The binder covers the exposed edge of a strand in the Micrococcales preprotein translocase subunit SecB, together with the largely nonpolar surface beside it. The binder's only strand pairs with that edge, and its first helix lies alongside. All structures and binding effects here are computed, not measured.

Target: MLPVVELTEIKVYEITGRRIDDPDAAVEPEQSLDVQARGSENWFETRVKLSVDTSEAQLLADVGAVFTFSEPLKVPQVAAGEFVEKVGVMAVYPFLREHIFTTAGRLGVAPPVLGLLRAGTFTIASDQQDSDR

Starting binder, a 72-residue miniprotein and the first working design: SRLAEAFILIAARIAVVMAYPPEERRERARRAAEMFPEELREEFLEIYREIARQYRESGGKEFRVRRRFPLN

Modelled complex:
Amino acid sequence: MLPVVELTEIKVYEITGRRIDDPDAAVEPEQSLDVQARGSENWFETRVKLSVDTSEAQLLADVGAVFTFSEPLKVPQVAAGEFVEKVGVMAVYPFLREHIFTTAGRLGVAPPVLGLLRAGTFTIASDQQDSDR
Amino acid sequence: SRLAEAFILIAARIAVVMAYPPEERRERARRAAEMFPEELREEFLEIYREIARQYRESGGKEFRVRRRFPLN
Repeated sequence: MLPVVELTEIKVYEITGRRIDDPDAAVEPEQSLDVQARGSENWFETRVKLSVDTSEAQLLADVGAVFTFSEPLKVPQVAAGEFVEKVGVMAVYPFLREHIFTTAGRLGVAPPVLGLLRAGTFTIASDQQDSDR
Repeated sequence: SRLAEAFILIAARIAVVMAYPPEERRERARRAAEMFPEELREEFLEIYREIARQYRESGGKEFRVRRRFPLN
């Protein structure tokens, strides 16, 4: 019998934004990704923090997707693993993108162009057939 | 920048590998790396080794990986 895996919570740990008020500050535009995973036999969490530093703002979103199992996970399950991979990424990625975009709007700064949005091709190639193999 | 885009997927895929028994992980990681474009496979395996080390140190409970990328 395969365990049922459910997404039971989306946790927003932090959403912050700070407008940069010093036009002379030397800031090289940069993004930082921090990926964490933790869990036990009954649950696990995939958590991603995205920080974006630009000359106009410092933006941060930190979000976790929590999954629970119907039975303790004692033997690896291929189907469960693929579900976690697909659902975990799809659950966290849109929230990170939306929070960063919305926070930039609240500060009155141009929203950063996130590579994650353009990587949809790359991510999609991972979930779709790659035409250049 | 393409590495930034792939980084989340790589980490998530390795988390799946770590759900398997330790003796199966290396082969599963090798197969999983083949699902990614060839230019990312070395980075995939580097991140795998980093996560596997953290798993050993935490008793199989957690990992944390971080990467920084130019915005453009």

Residues belong to the binder unless marked as the target's.

## Trial 1

Does E62Y/R66K gain or lose affinity compared with the working design? It is predicted to gain, and is carried forward. On the strand, Y62 hydrogen-bonds to target Q36, whereas E62 lay against target R38. K66 still touches target D34 but lacks arginine's hydrogen bond to target S32. The tyrosine's new bond may help, though neither replacement is tested alone.

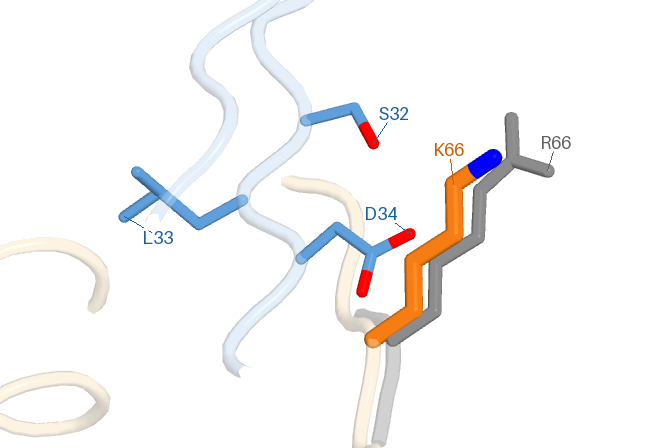
R66K near target S32, L33 and D34, with the old side chain gray, the new one orange and target residues blue. Throughout, dashed lines are the polar contacts of just the one model drawn; the text goes by what most predictions agree on, which may be fewer bonds.

## Trial 2

Any binding penalty from F7Y/V16T/F63L? Yes, a large predicted one, with no reliable placement on the target. In the first helix, F7 touched target L33 and V35, and V16 touched target G81, E82 and E85. On the strand, F63 rested on target A37. Added hydroxyls or the lost ring could be responsible.

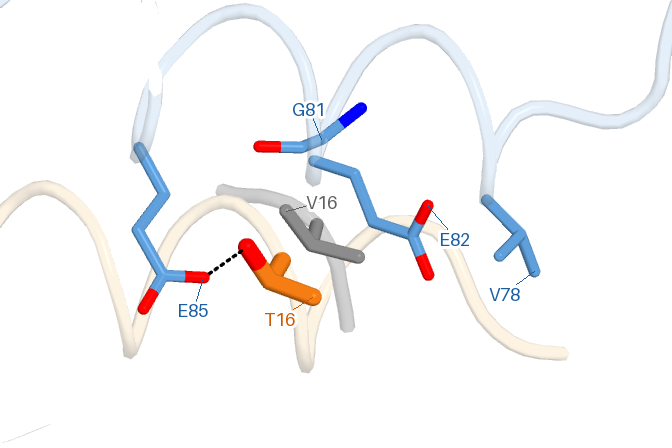
V16T with target V78, G81, E82 and E85.

## Trial 3

Does E34Q/F63S/R68K leave the target bound more firmly? No, less firmly in the model. S63 keeps the backbone hydrogen bond to target A37 but loses the packing. K68 touches target E30 and S32 without arginine's salt bridge to the former. Either loss could matter; position 34 has no lasting contact in either form.

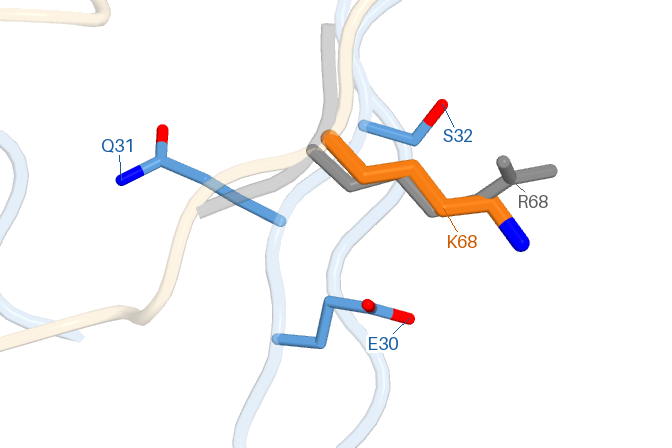
R68K with target E30, Q31 and S32.

## Trial 4

Is R13E/R67N predicted to bind more strongly? No, far more weakly, and its position becomes uncertain. Helix residue R13 formed a salt bridge with target E85, which glutamate might repel. R67 bonded to target L33 through its backbone, but asparagine is less suited to strands.

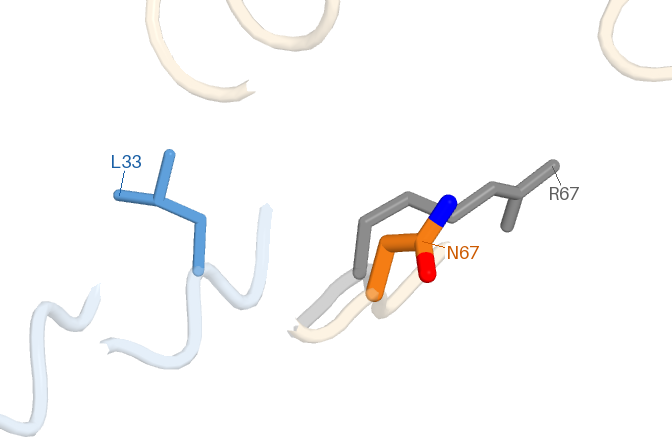
R67N beside target L33.

## Trial 5

After M35Y/R67S, how well does the binder bind? Probably much less well, as no dependable complex is predicted. M35, in the second helix, only grazed target F122, S126 and D127. Serine could in principle keep R67's backbone bond, so the contacts leave this unexplained.

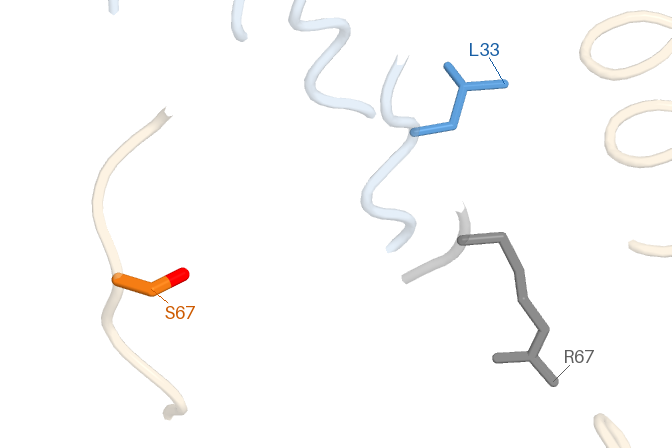
R67S beside target L33, with the variant overlaid on the earlier pose.

## Trial 6

Does F63H/K66R gain or lose affinity? It is predicted to lose a great deal. H63 retains both contacts with target A37, and R66 regains its bond to target S32, while A19 leaves target V78. These small shifts hardly explain the drop, though position 63 may prefer a nonpolar ring.

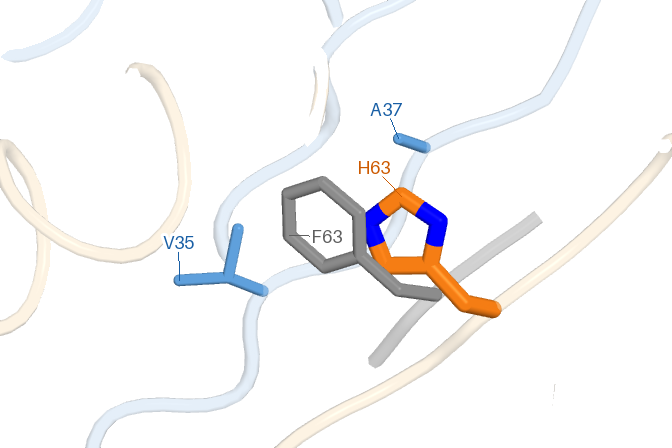
F63H with target V35 and A37.

## Trial 7

Any binding penalty from E5Q/R64Y? Yes, a penalty is predicted. In the first helix, Q5 keeps the contact with target L117 and adds a bond to target L116's backbone. Y64 exchanges a salt bridge with target D34 for a hydrogen bond, and R68's bridge to target E30 disappears. Weaker charge pairing may contribute.

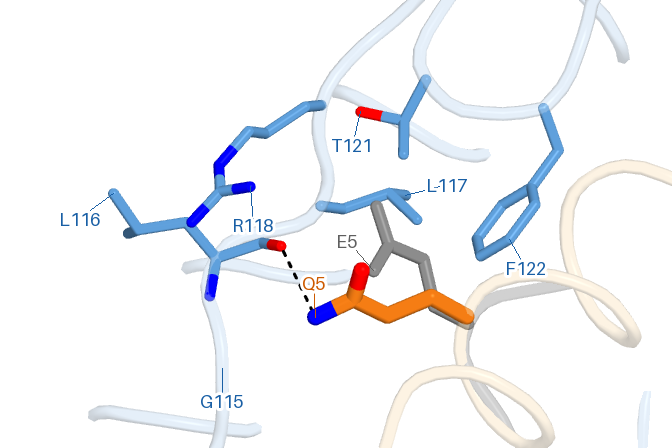
E5Q beside the target stretch from G115 to F122.

## Trial 8

Is the target held more firmly after A19F/F36A? No, less firmly, by prediction. A19, ending the first helix, touched target Q77 and V78; phenylalanine instead reaches target F44, F69, L73, G81 and V84. Loop residue 36 largely gives up target F122. That loss, or the ring's bulk at 19, may outweigh the new packing.

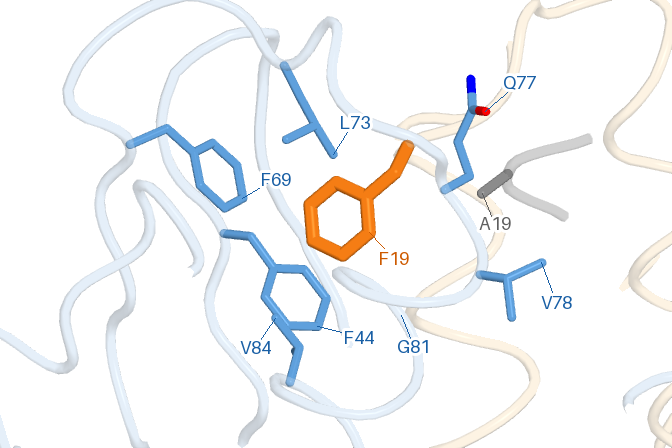
A19F among target F44, F69, L73, Q77, V78, G81 and V84.

## Trial 9

Is R13I/A19L/R64Q predicted to bind more strongly? Yes, and it becomes the working design. I13 abandons target E85, and Q64 replaces the salt bridge to target D34 with a hydrogen bond, removing a positive charge near target K49. L19 meets target L73, V78, A80 and F83. The binder shifts, bringing L3 onto target Q31, L33 and L50 while I8 loses contacts. Nonpolar packing may compensate for both lost bridges.

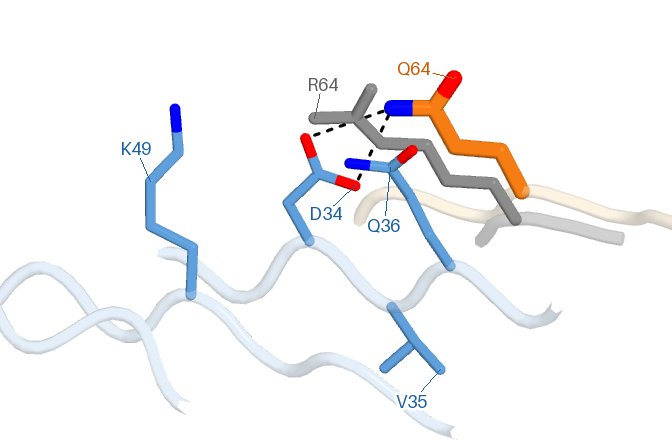
R64Q with target D34, V35, Q36 and K49.

## Trial 10

After F7M/A15L/L71E, how well does the binder bind? Far less well, the model suggests. M7 keeps target L33, V89 and Y93 but loses target V48 and L117. L15 adds target A80 and V84. Near the chain's end, E71 loses leucine's packing and its backbone bond to target P29, and may be repelled by target E30.

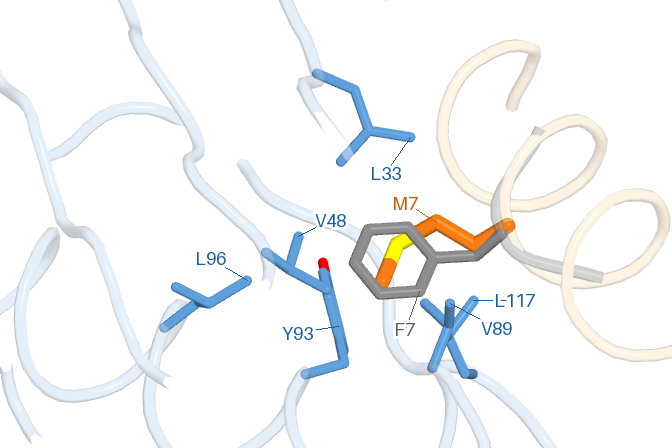
F7M among target L33, V48, V89, Y93, L96 and L117.

## Trial 11

Does L3E/M35L/R67A gain or lose affinity? A heavy loss is predicted, with no trustworthy binding arrangement. L3's partners included target L33 and L50, poor company for a charge. M35 touched target Q128 and Q129. This is also another setback involving R67, whose side chain may support the strand.

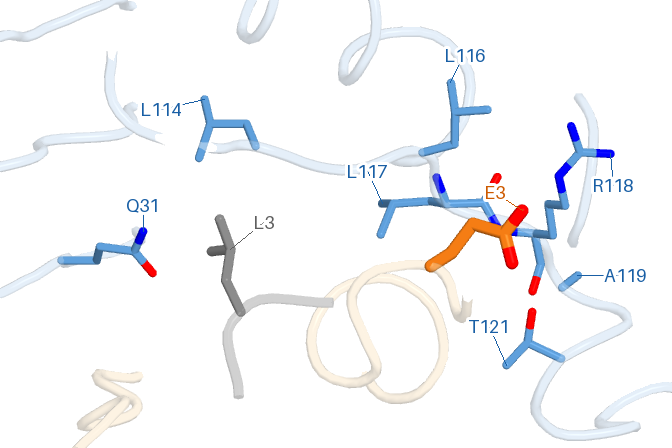
L3E with target Q31, L114 and L116, among others, the variant overlaid on the earlier pose.

## Trial 12

Any binding penalty from L19Q/L40I/Y62F? Yes, a severe one is computed. Polar Q19 keeps only target L73 of leucine's nonpolar partners, a plausible cost. F62 packs against target Q36, which Y62 now only brushed, and third-helix position 40 stays off the interface. The binder moves, and L3 loses target Q31, L33 and L50.

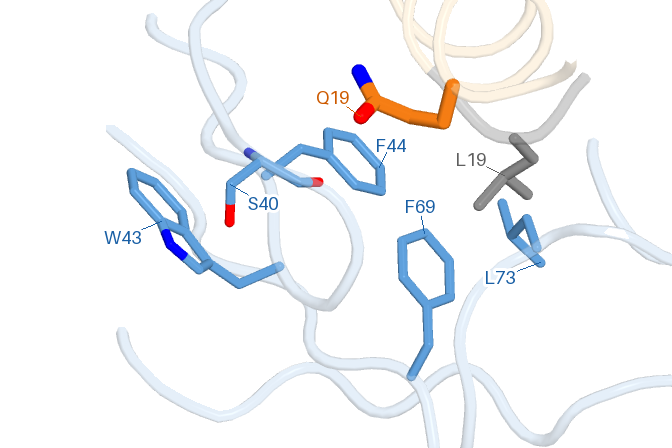
L19Q with target S40, W43, F44, F69 and L73, the old binder overlaid on the new pose.

## Trial 13

Does M18V/M35H hold the target more firmly? No, about as firmly in the prediction, so the working design stays. In the first helix, V18 keeps target F83 and trades target F44 for L73. H35 moves from target Q128 and Q129 to I124, A125 and S126, bonding to the alanine's backbone. Both sites may be tolerant, or the effects may cancel.

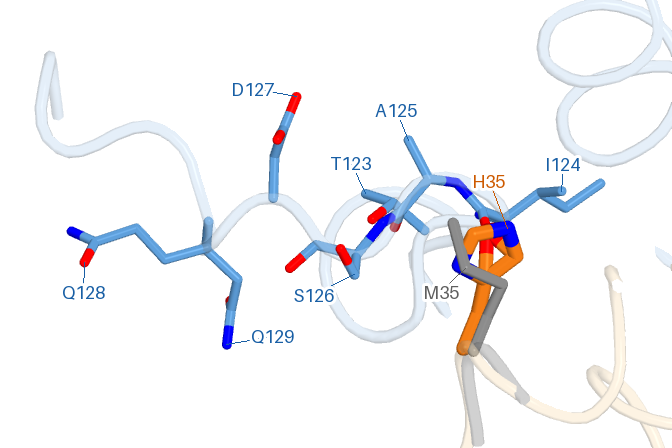
M35H beside the target stretch from T123 to Q129.

## Trial 14

Is F63H/Q64H predicted to bind more strongly? No, much more weakly, without a convincing docked position. F63 held target A37, while Q64 bonded to target D34 and touched target Q36. Histidine at 63 again accompanies a large drop, but is again not isolated.

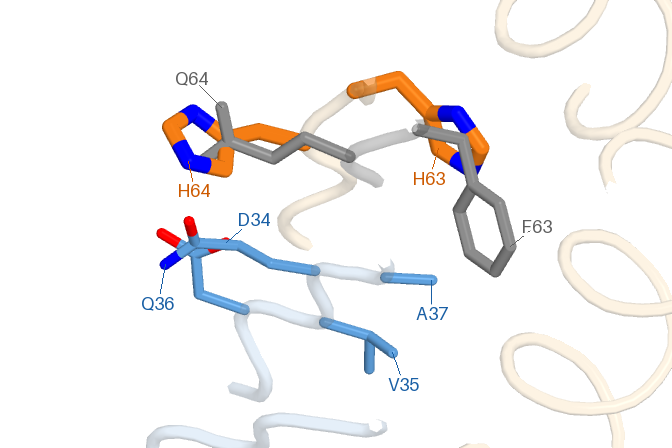
Q64H and F63H with target D34, V35, Q36 and A37.

## Trial 15

After A11F/L19A/Q64R, how well does the binder bind? Better, by prediction, and these replacements are kept. In mid-helix, A11 touched target M90; F11 reaches target T46, V48, E85 and G88. A19 retains only target V78, and R64 restores the bridge to target D34, though near target K49. F7 shifts toward target G88 and V92. The ring at 11 plausibly fills space beside the glycine, but the credit cannot be separated.

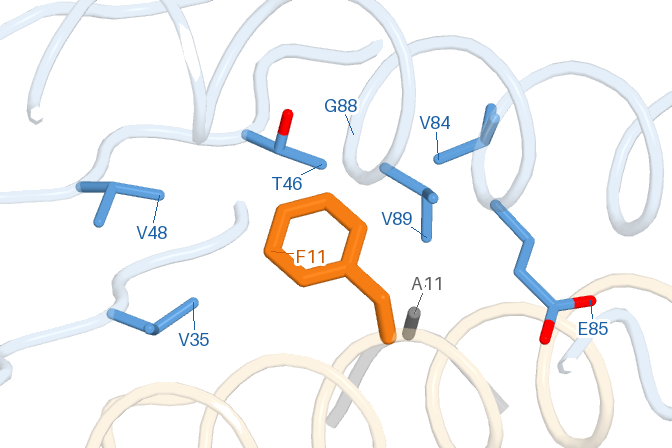
A11F among target V35, T46, V48, V84, E85, G88 and V89.

## Trial 16

Does I8L/R28M/F69L gain or lose affinity? It loses substantially in the model. Helix residue L8 keeps target L117 but drops target T121, and F7 leaves target V48. L69 preserves the strand's backbone bond to target Q31, and second-helix position 28 makes no steady contact. The contacts do not account for so large a loss.

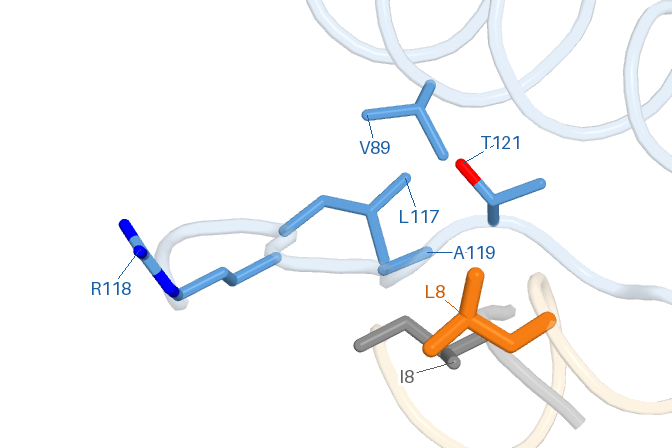
I8L with target V89, L117, R118, A119 and T121.

## Trial 17

Any binding penalty from F11T/Y62E? Yes, a large one is expected. T11 touches target V84 and M90 instead of the ring's partners, and F7 leaves target G88 and V92. E62 settles against target R38, which tyrosine only skimmed. The result fits a preference for bulk at 11, although 62 may contribute.

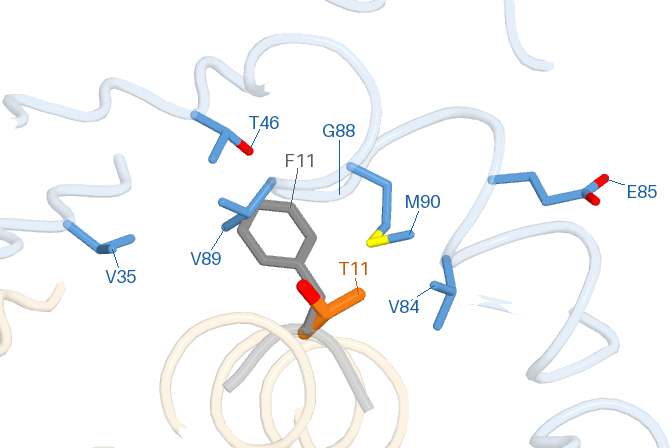
F11T among target V35, T46, V84, E85, G88, V89 and M90.

## Trial 18

Does F7Y/I10V/R64S leave the target more firmly bound? No, far less firmly, as modelled. Y7 bonds to the backbone of target V89 and Y93 but leaves target G88 and V92. V10 keeps the first helix's contact with target V35. S64 hydrogen-bonds to target D34, losing the salt bridge and target Q36. A hydroxyl in nonpolar surroundings and the shorter side chain at 64 may both cost.

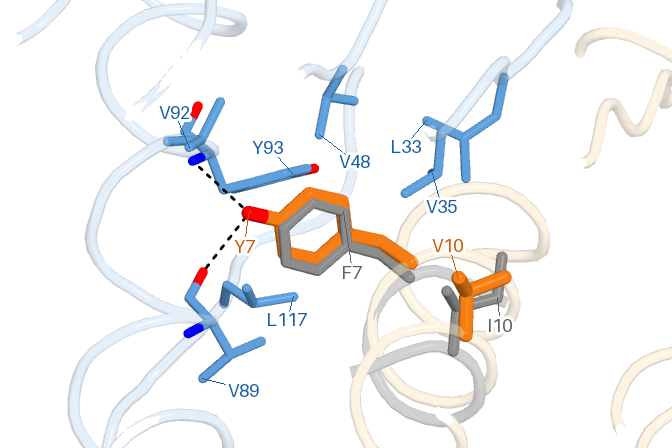
F7Y and I10V among target L33, V35, V48, V89, V92, Y93 and L117.

## What the predictions favor

The best design, from trial 15, differs from the start by A11F/R13I/E62Y/R66K. It is predicted to bind far better, with a confidently modelled interface.

Final binder: SRLAEAFILIFAIIAVVMAYPPEERRERARRAAEMFPEELREEFLEIYREIARQYRESGGKYFRVKRRFPLN

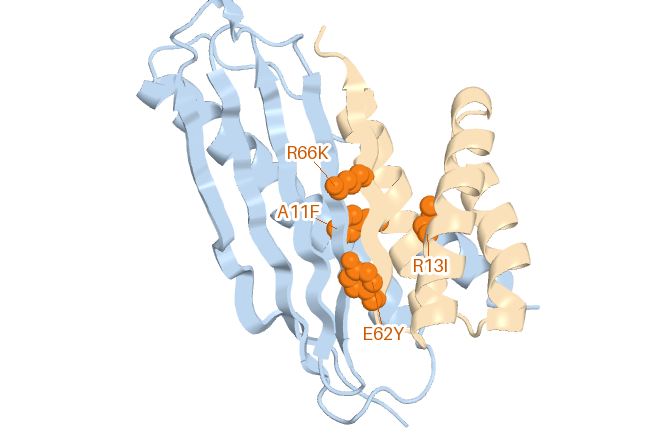
The final complex, with the target pale blue, the binder pale orange and side chains that differ from the start as orange spheres.

Because replacements came in groups, preferences at single positions are inferences. The predictions favor a strand whose residues 63, 65, 67 and 69 pair with the backbone of target A37, V35, L33 and Q31, with L71 anchoring at target P29. They favor keeping F63 and R67, and R68 opposite target E30. Facing target D34, position 64 does well with arginine or glutamine.

On the first helix, they favor nonpolar side chains: phenylalanines at 7 and 11 against target V48 and G88, supported by L3 and I8, with alanine or leucine at 19 near target V78. The salt bridge from position 13 appears dispensable. They disfavor acids at 3, 13 and 71, polar side chains at 7, 11, 19 and 63, and a bulky ring at 19.